Side-chain substitutions in a minibinder for a DUF4280 protein

The target is a DUF4280 domain-containing protein from an Acidobacteriota bacterium.

Target sequence: MGNFLLNTGSIIMCPHGGLVSHSSTTWTTYRISGRPPMLQTDLYMVSGCPFPSPCTSVQWVTGSTMLVVKGIPVLTVASVGISSSASMIPNGPAIISSTQLGESEPDSFTSINE

Starting binder: SALAEAKKVIAEAEALGLAGDDDDDMDDIEVLPGAKPKIAKQIAKNAKKAIKKKKGKKSRRVIREGKKLLKKILA

Backbone model:
Amino acid sequence: MGNFLLNTGSIIMCPHGGLVSHSSTTWTTYRISGRPPMLQTDLYMVSGCPFPSPCTSVQWVTGSTMLVVKGIPVLTVASVGISSSASMIPNGPAIISSTQLGESEPDSFTSINE
Amino acid sequence: SALAEAKKVIAEAEALGLAGDDDDDMDDIEVLPGAKPKIAKQIAKNAKKAIKKKKGKKSRRVIREGKKLLKKILA
Repeated sequence: MGNFLLNTGSIIMCPHGGLVSHSSTTWTTYRISGRPPMLQTDLYMVSGCPFPSPCTSVQWVTGSTMLVVKGIPVLTVASVGISSSASMIPNGPAIISSTQLGESEPDSFTSINE
Repeated sequence: SALAEAKKVIAEAEALGLAGDDDDDMDDIEVLPGAKPKIAKQIAKNAKKAIKKKKGKKSRRVIREGKKLLKKILA
């Protein structure tokens, strides 16, 4: 069973419908479906969470065991992320709702089976 | 072997004109040693799908990205 890699076009949400934004902290020339990869140690912020103690950030516990960029695992659809409030209180898992934009056409992506 | 199959399918895609000029010579992505057969299998799978479609920027992108990963496995 394979897992698709995440790129900057992937859609990640908190458990309450907030949208996760990605900010790269590591430069890379490799592209997945024409976009930079999402790395485990990049910055992930949540906006639009309607919860009373809203999610504001995501920290990833796991990443790919097969592909790394400068020693940093690339995120996959199987990666485990924790969505937390501003006080770093966990509010639930990050939800990966899309790995790469578009339909199931042959795109530049790699599915990794962990 | 999965590596041999990936080489064959990438070569087939190149013969069909799906792998144009490569404008990125330096890649900082790495394939961990234990993952090479699995990544080779995925390269071949993706390349076969791209060959089936034959045309389009997406198919060429798939072949270019697969070729870059294959180079890392061989290095």

Nothing here is measured; every structure and every effect on binding is a computed prediction.

1. For the variant with aspartate 27 to phenylalanine, alanine 35 to lysine, alanine 50 to glycine and lysine 58 to leucine, predicted affinity falls relative to the parent, the starting binder. Phe27 rests against target Tyr30, and Lys35 keeps the contact with target Met66, but Gly50 gives up a faint touch on target Pro106. In helix 3, uncharged Leu58 cannot keep the salt bridge to target Glu105, and binder Asp28 loses its own to target Lys70. The lost charge pairs may outweigh the new packing. The parent stays.

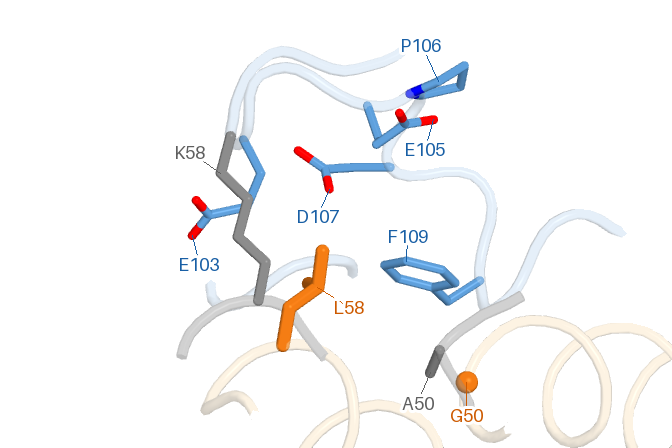
Lysine 58 to leucine and alanine 50 to glycine near target Glu105, Pro106 and Phe109, with old side chains gray, new ones orange and target residues blue. The close-ups each come from a single predicted structure, whose polar contacts are dashed; the text counts only contacts that most of the models share.

2. The predicted effect of leucine 32 to tyrosine with isoleucine 39 to tryptophan is strongly unfavorable. In the parent, loop residue Leu32 lies against target Met66 and Val68, while Ile39 in helix 2 meets target Met66, Leu67 and Ile112. Aromatic rings may fit this hydrophobic patch poorly, although the variant has no reliable placement in which to check. Neither substitution is kept.

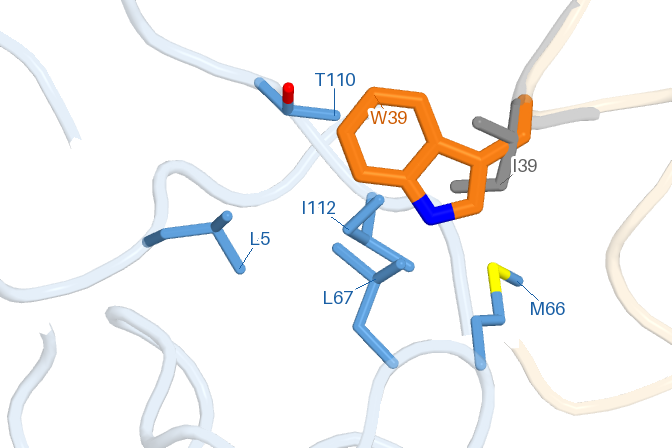
Isoleucine 39 to tryptophan, overlaid on the parent's pose, near target Met66, Leu67 and Ile112.

3. Our model estimates that isoleucine 29 to threonine with glutamine 42 to lysine greatly diminishes binding, leaving the binder's position uncertain. Ile29, on the binder's strand, normally nestles against target Tyr30 and Leu67, and threonine offers them less hydrophobic surface. Lysine adds a charge where helix 2 meets target Thr110 and Ser111. Either could be responsible, and both are dropped.

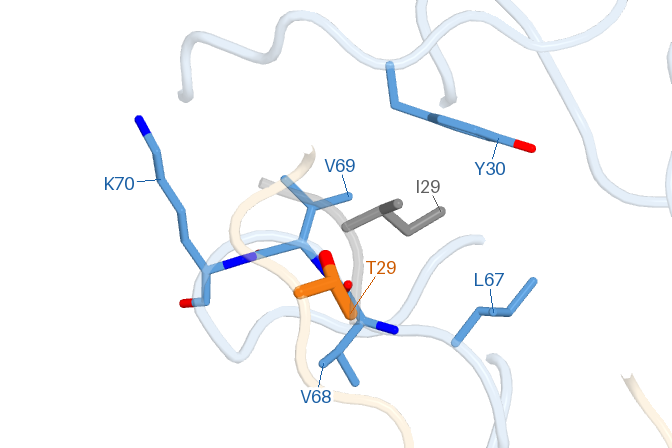
Isoleucine 29 to threonine, overlaid on the parent's pose, near target Tyr30 and Leu67.

4. With leucine 32 to glycine and lysine 53 to serine, predicted affinity falls sharply, and no dependable complex emerges. Glycine removes the side chain that covers target Met66 and Val68, and may loosen the backbone that hydrogen-bonds to Met66. Serine cannot replace the salt bridge from helix 2 to target Glu105. The parent is unchanged.

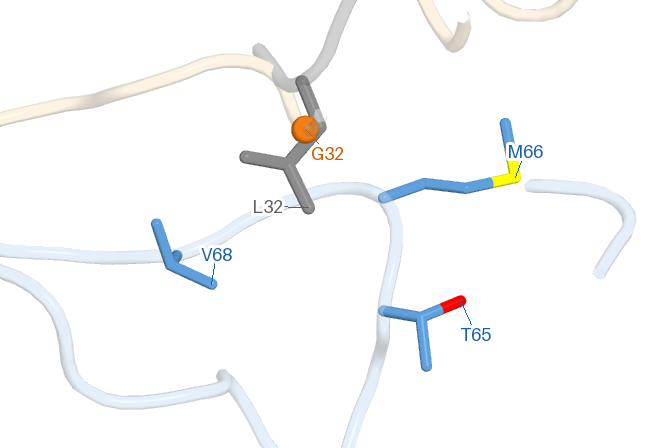
Leucine 32 to glycine beside target Thr65, Met66 and Val68.

5. Combining isoleucine 29 to proline, glutamate 30 to alanine, arginine 61 to methionine and glutamate 65 to lysine has a strongly unfavorable predicted effect. The parent's strand pairs with the target through backbone hydrogen bonding between binder Glu30 and target Val68, and a neighboring proline could distort it. The helix 3 substitutions also replace residues that contact target Ser33. Without a credible pose, these explanations remain guesses, and the variant is set aside.

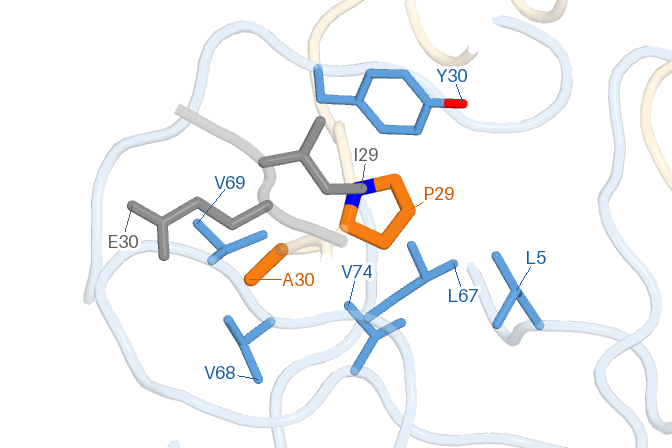
Isoleucine 29 to proline and glutamate 30 to alanine, overlaid on the parent's pose, near target Tyr30, Leu67 and Val68.

6. The model estimates that leucine 32 to tyrosine with alanine 50 to serine greatly weakens binding, again with no trustworthy placement. Binder Ala50 only grazes target Pro106, so suspicion falls on Tyr32, which is shared with variant 2. Target Met66 and Val68 may suit a medium-sized aliphatic neighbor better than a ring or no side chain at all. The parent stays.

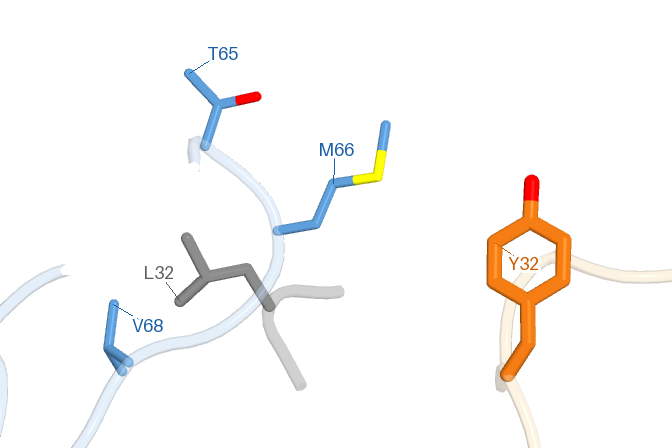
Leucine 32 to tyrosine, overlaid on the parent's pose, beside target Met66 and Val68.

7. For glutamate 30 to methionine, valine 31 to methionine, serine 59 to phenylalanine and arginine 61 to histidine, predicted affinity drops steeply. The methionines alter the strand where it meets target Val68 and Leu67. In helix 3, Phe59 adds bulk at a position with no stable target contact, and His61 shortens a side chain that reached target Ser33. The variant cannot be placed with confidence, so the cause is unresolved, and it is discarded.

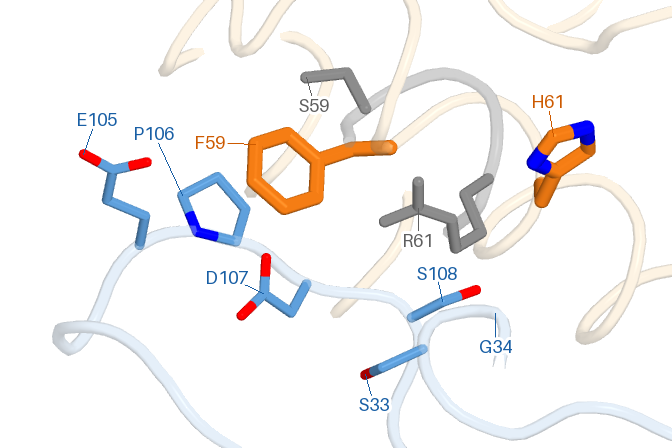
Arginine 61 to histidine and serine 59 to phenylalanine, overlaid on the parent's pose, near target Ser33, Glu105 and Asp107.

8. The predicted effect of isoleucine 29 to leucine with isoleucine 39 to methionine is favorable. The partners are unchanged: Leu29 meets target Tyr30 and Leu67, and Met39 meets target Met66, Leu67 and Ile112. Binder Asp27 also settles against target Thr29. Both new side chains stay hydrophobic but lose isoleucine's branch next to the backbone, which may let them fit more closely. The pair shares the credit, and this variant becomes the parent.

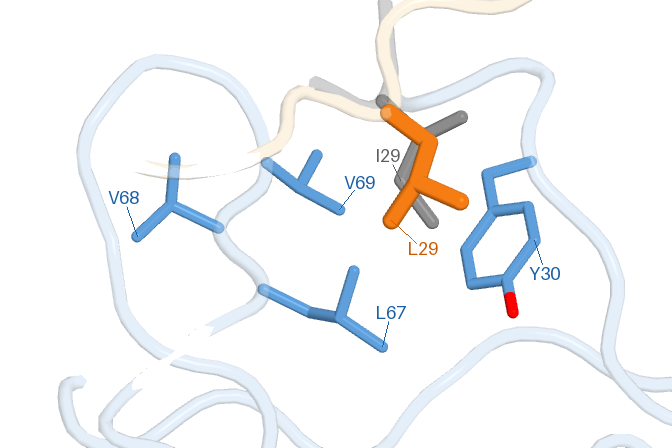
Isoleucine 29 to leucine beside target Tyr30 and Leu67.

9. Our model estimates that aspartate 25 to proline, lysine 49 to arginine and lysine 67 to arginine together boost binding. Arg49 in helix 2 just reaches target Asp107, a suitable partner for its positive charge, while Pro25 and Arg67 make no lasting target contact. Binder Asp28 trades its salt bridge with target Lys70 for hydrogen bonds to target Thr29 and the backbone of Tyr30. Proline may steady that binder loop, though no substitution is tested alone. All three are carried forward.

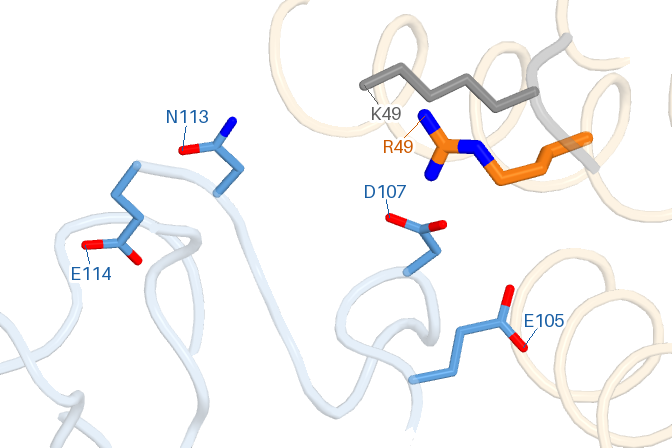
Lysine 49 to arginine near target Glu105 and Asp107.

10. With glutamate 30 to aspartate and leucine 69 to tyrosine, predicted affinity falls far below the new parent's, and the pose becomes unreliable. Aspartate keeps the charge but is less suited to strands, which could weaken pairing with target Val68. Tyrosine may crowd the spot where helix 3 lightly touches target Leu67 and Phe109. Neither is retained.

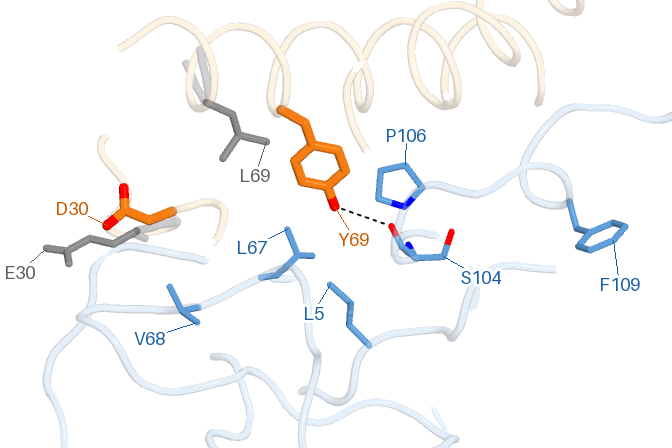
Glutamate 30 to aspartate and leucine 69 to tyrosine near target Leu67, Val68 and Phe109.

11. Aspartate 28 to tyrosine, leucine 29 to phenylalanine, leucine 32 to glutamine and glycine 66 to serine are together predicted to be highly unfavorable. Tyrosine removes the small carboxylate from a loop that hydrogen-bonds to target Thr28, Thr29 and Tyr30. Phenylalanine adds bulk by target Leu67, glutamine puts a polar group by target Met66 and Val68, and serine enlarges a residue close to target Phe109. No convincing complex is found to distinguish these risks, and the parent stands.

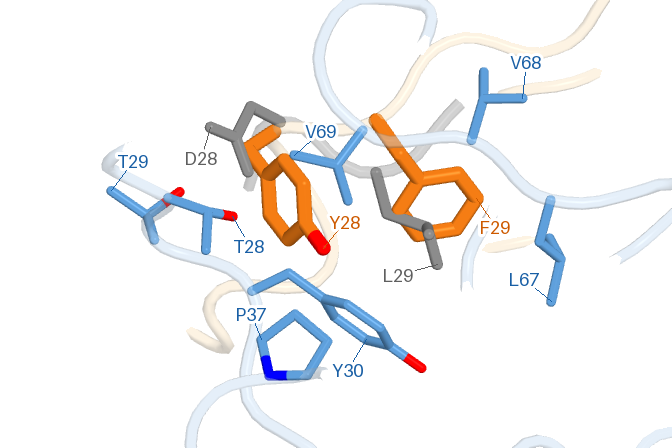
Aspartate 28 to tyrosine and leucine 29 to phenylalanine, overlaid on the parent's pose, near target Thr28, Thr29, Tyr30 and Leu67.

12. The model estimates that aspartate 27 to isoleucine, aspartate 28 to tyrosine, arginine 61 to histidine and valine 62 to tyrosine greatly reduce binding. The loop loses the aspartates that meet target Thr28, Thr29 and Tyr30, and Tyr62 may be too large where valine now sits against target Phe109. Binder Arg61 has no regular target partner in this parent. The variant's placement is too uncertain to say more, and it is dropped.

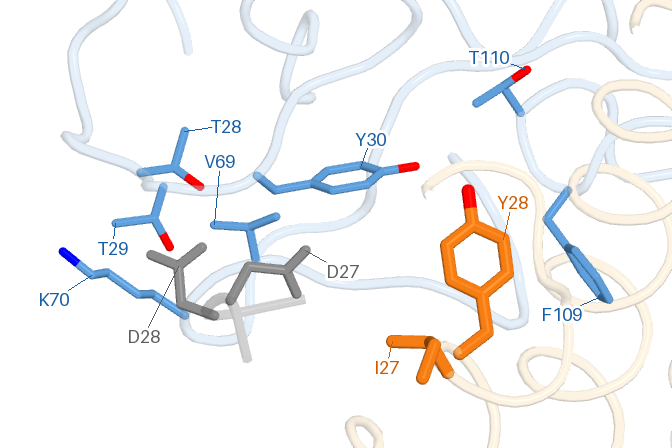
Aspartate 28 to tyrosine and aspartate 27 to isoleucine, overlaid on the parent's pose, near target Thr28, Thr29 and Tyr30.

13. For aspartate 27 to threonine, glutamate 30 to leucine, methionine 39 to glutamate and leucine 69 to isoleucine, predicted affinity falls steeply, with no dependable pose. Glu39 is a plausible cause, since pressing a charge against target Met66, Leu67 and Ile112 would strip it of water without supplying a partner. The other substitutions, near target Thr29, Val68 and Phe109, may contribute too. None is kept.

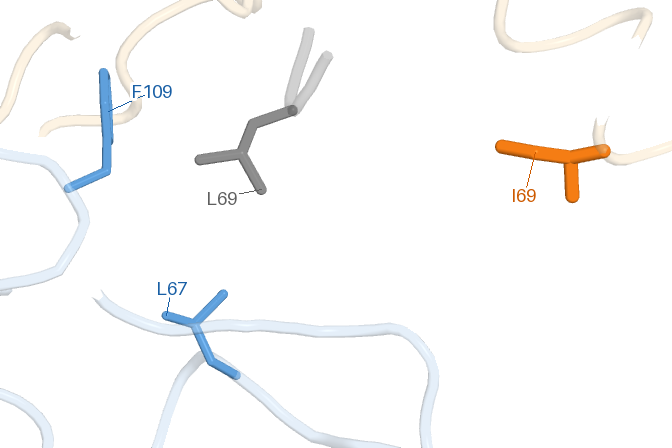
Leucine 69 to isoleucine, overlaid on the parent's pose, near target Leu67 and Phe109.

14. The predicted effect of glutamate 30 to valine, glutamine 42 to histidine and lysine 68 to leucine is strongly unfavorable, and the binder finds no clear position. Valine suits strands and can in principle keep the backbone pairing with target Val68. Binder Gln42 and Lys68 only brush target Asn113 and Tyr30, respectively, so the contacts do not explain a loss this large. The parent stays.

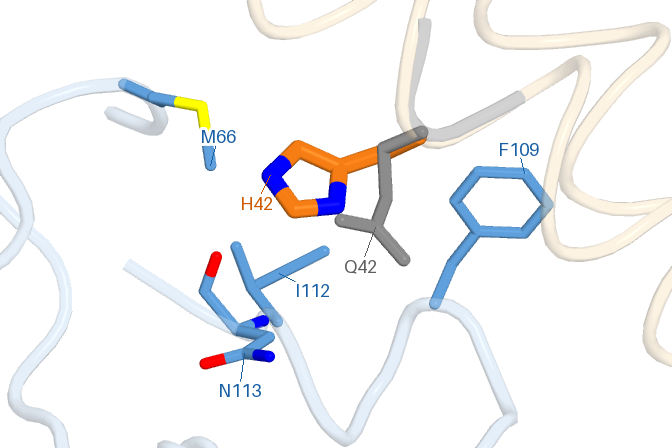
Glutamine 42 to histidine, overlaid on the parent's pose, near target Ile112 and Asn113.

15. Our model estimates that glutamate 30 to leucine with glutamine 42 to aspartate severely diminishes binding, leaving no reliable complex. Aspartate shortens the side chain that reaches toward target Asn113 and adds a negative charge near an already acidic stretch of the target. Leucine removes a charge from the strand paired with target Val68. Both positions recur in variants that fare poorly, but neither is isolated. The pair is discarded.

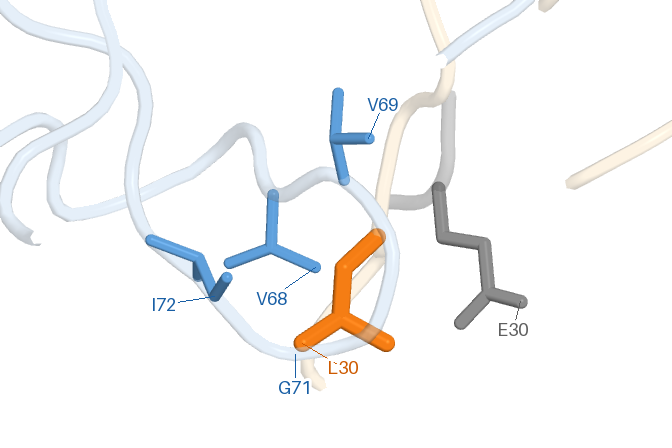
Glutamate 30 to leucine, overlaid on the parent's pose, near target Val68 and Val69.

16. With valine 31 to alanine and arginine 61 to threonine, predicted affinity drops sharply and the placement is doubtful. Val31 makes only glancing contact with target Met66 and Leu67, and Arg61 has no consistent partner, so the interface offers little explanation. Alanine favors strands less than valine, and threonine favors helices less than arginine, so the binder's own fold may suffer. The parent is retained.

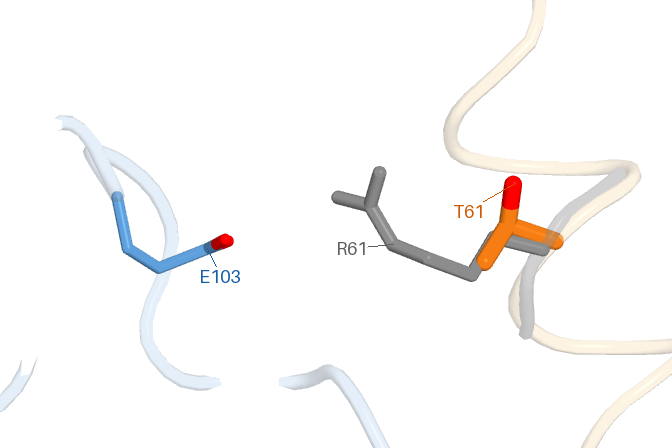
Arginine 61 to threonine, overlaid on the parent's pose, with target Glu103.

17. Glutamate 30 to phenylalanine, isoleucine 43 to phenylalanine and glutamate 65 to arginine have a highly unfavorable predicted effect. One ring lands on the strand paired with target Val68, and the other in helix 2, where Ile43 has no stable target contact. Arg65 reverses the charge of a residue lying against target Phe109. Crowding or altered electrostatics could be responsible, but there is no credible pose to consult. None is carried forward.

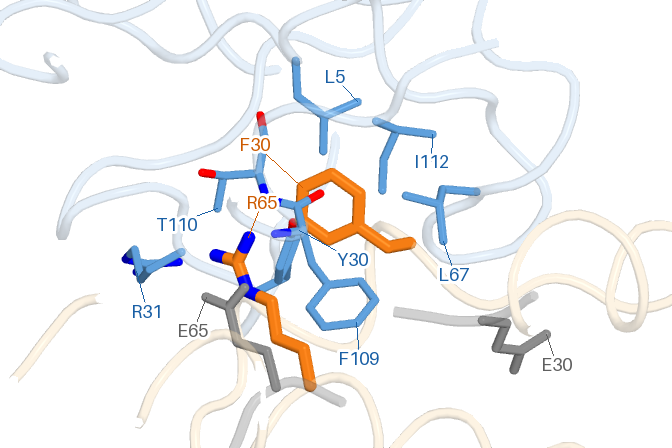
Glutamate 65 to arginine and glutamate 30 to phenylalanine, overlaid on the parent's pose, near target Tyr30, Arg31, Leu67 and Phe109.

18. The model estimates that aspartate 28 to glutamate, leucine 29 to isoleucine, lysine 38 to leucine and glutamate 65 to glutamine greatly weaken binding. The longer Glu28 loses the hydrogen bonds to target Thr28, Thr29 and Tyr30, pairing instead with the backbone of target Lys70. Ile29 keeps target Tyr30 but loses Leu67, and Leu38 only skims target Met66, which lysine's long chain covered. Gln65 gains contact with target Tyr30 and a hydrogen bond to the backbone of target Arg31, apparently too little to compensate. The parent stays.

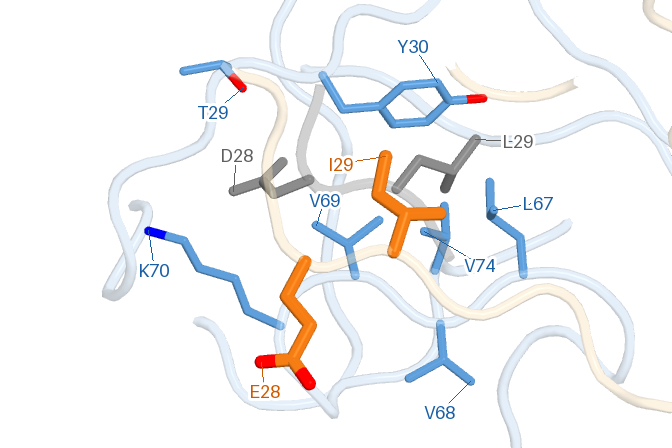
Aspartate 28 to glutamate and leucine 29 to isoleucine near target Thr29, Tyr30, Leu67 and Lys70.

19. For aspartate 24 to valine, glycine 34 to glutamate, lysine 58 to arginine and valine 62 to threonine, predicted affinity rises. Arg58 loses a hydrogen bond to target Ser104 but keeps a positive charge against target Glu105, and Thr62, similar in shape to valine, stays on target Phe109. Binder Pro25 and Met26 take over from Asp27 against target Thr29 and Tyr30, while Asp28 gains backbone pairing with target Lys70 and loses it with Thr29. Val24 and Glu34 make no stable target contact, but may help by reshaping the loop and steadying helix 2. All four are kept.

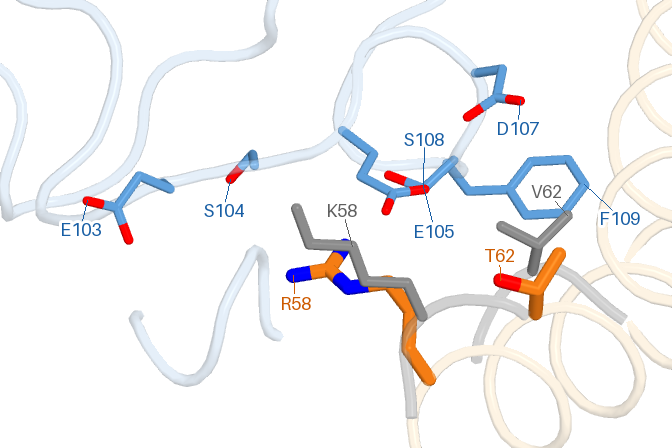
Lysine 58 to arginine and valine 62 to threonine near target Ser104, Glu105 and Phe109.

The best design overall is variant 19, which also carries the substitutions from variants 8 and 9. It is predicted to bind far better than the starting binder, with a confidently modelled interface.

Final binder: SALAEAKKVIAEAEALGLAGDDDVPMDDLEVLPEAKPKMAKQIAKNAKRAIKKKKGKRSRRTIREGRKLLKKILA

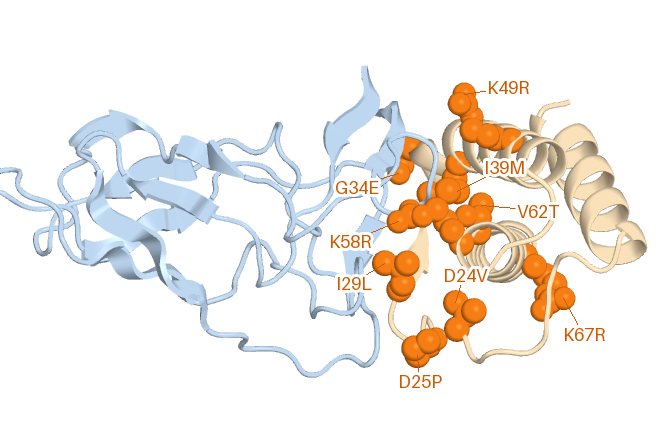
The whole final complex, with the target pale blue, the binder pale orange and side chains that differ from the start as orange spheres.

The predictions favor a binder that pairs its backbone with target Met66, Val68 and Lys70, here through Leu32, Glu30 and Asp28, and covers the nearby hydrophobic surface with aliphatic side chains. Binder Leu29 serves target Tyr30 and Leu67, Leu32 serves Met66 and Val68, and Met39 spans Met66, Leu67 and Phe109. Binder Ala35 and Lys38 also flank target Met66, while Ile43, Thr62, Glu65 and Leu69 surround target Phe109.

Around this core, the predictions favor well-matched polar groups. Binder Asp28 hydrogen-bonds to target Thr28, and the amide-bearing Gln42 and Asn46 bond to the target backbone, at Ser111 and Asn113 for the former and Asp107 for the latter. Positive side chains at binder positions 49, 53 and 58 face target Asp107 and Glu105.

The predictions disfavor variants with aromatic or polar residues at binder positions 29, 32 and 39, with proline or glycine along the pairing segment, or without the positive charges near target Glu105. Every variant that replaces binder Asp28, Glu30, Val31, Gln42 or Arg61 also fares poorly. Because substitutions always come in groups, these are patterns across variants rather than verdicts on single residues.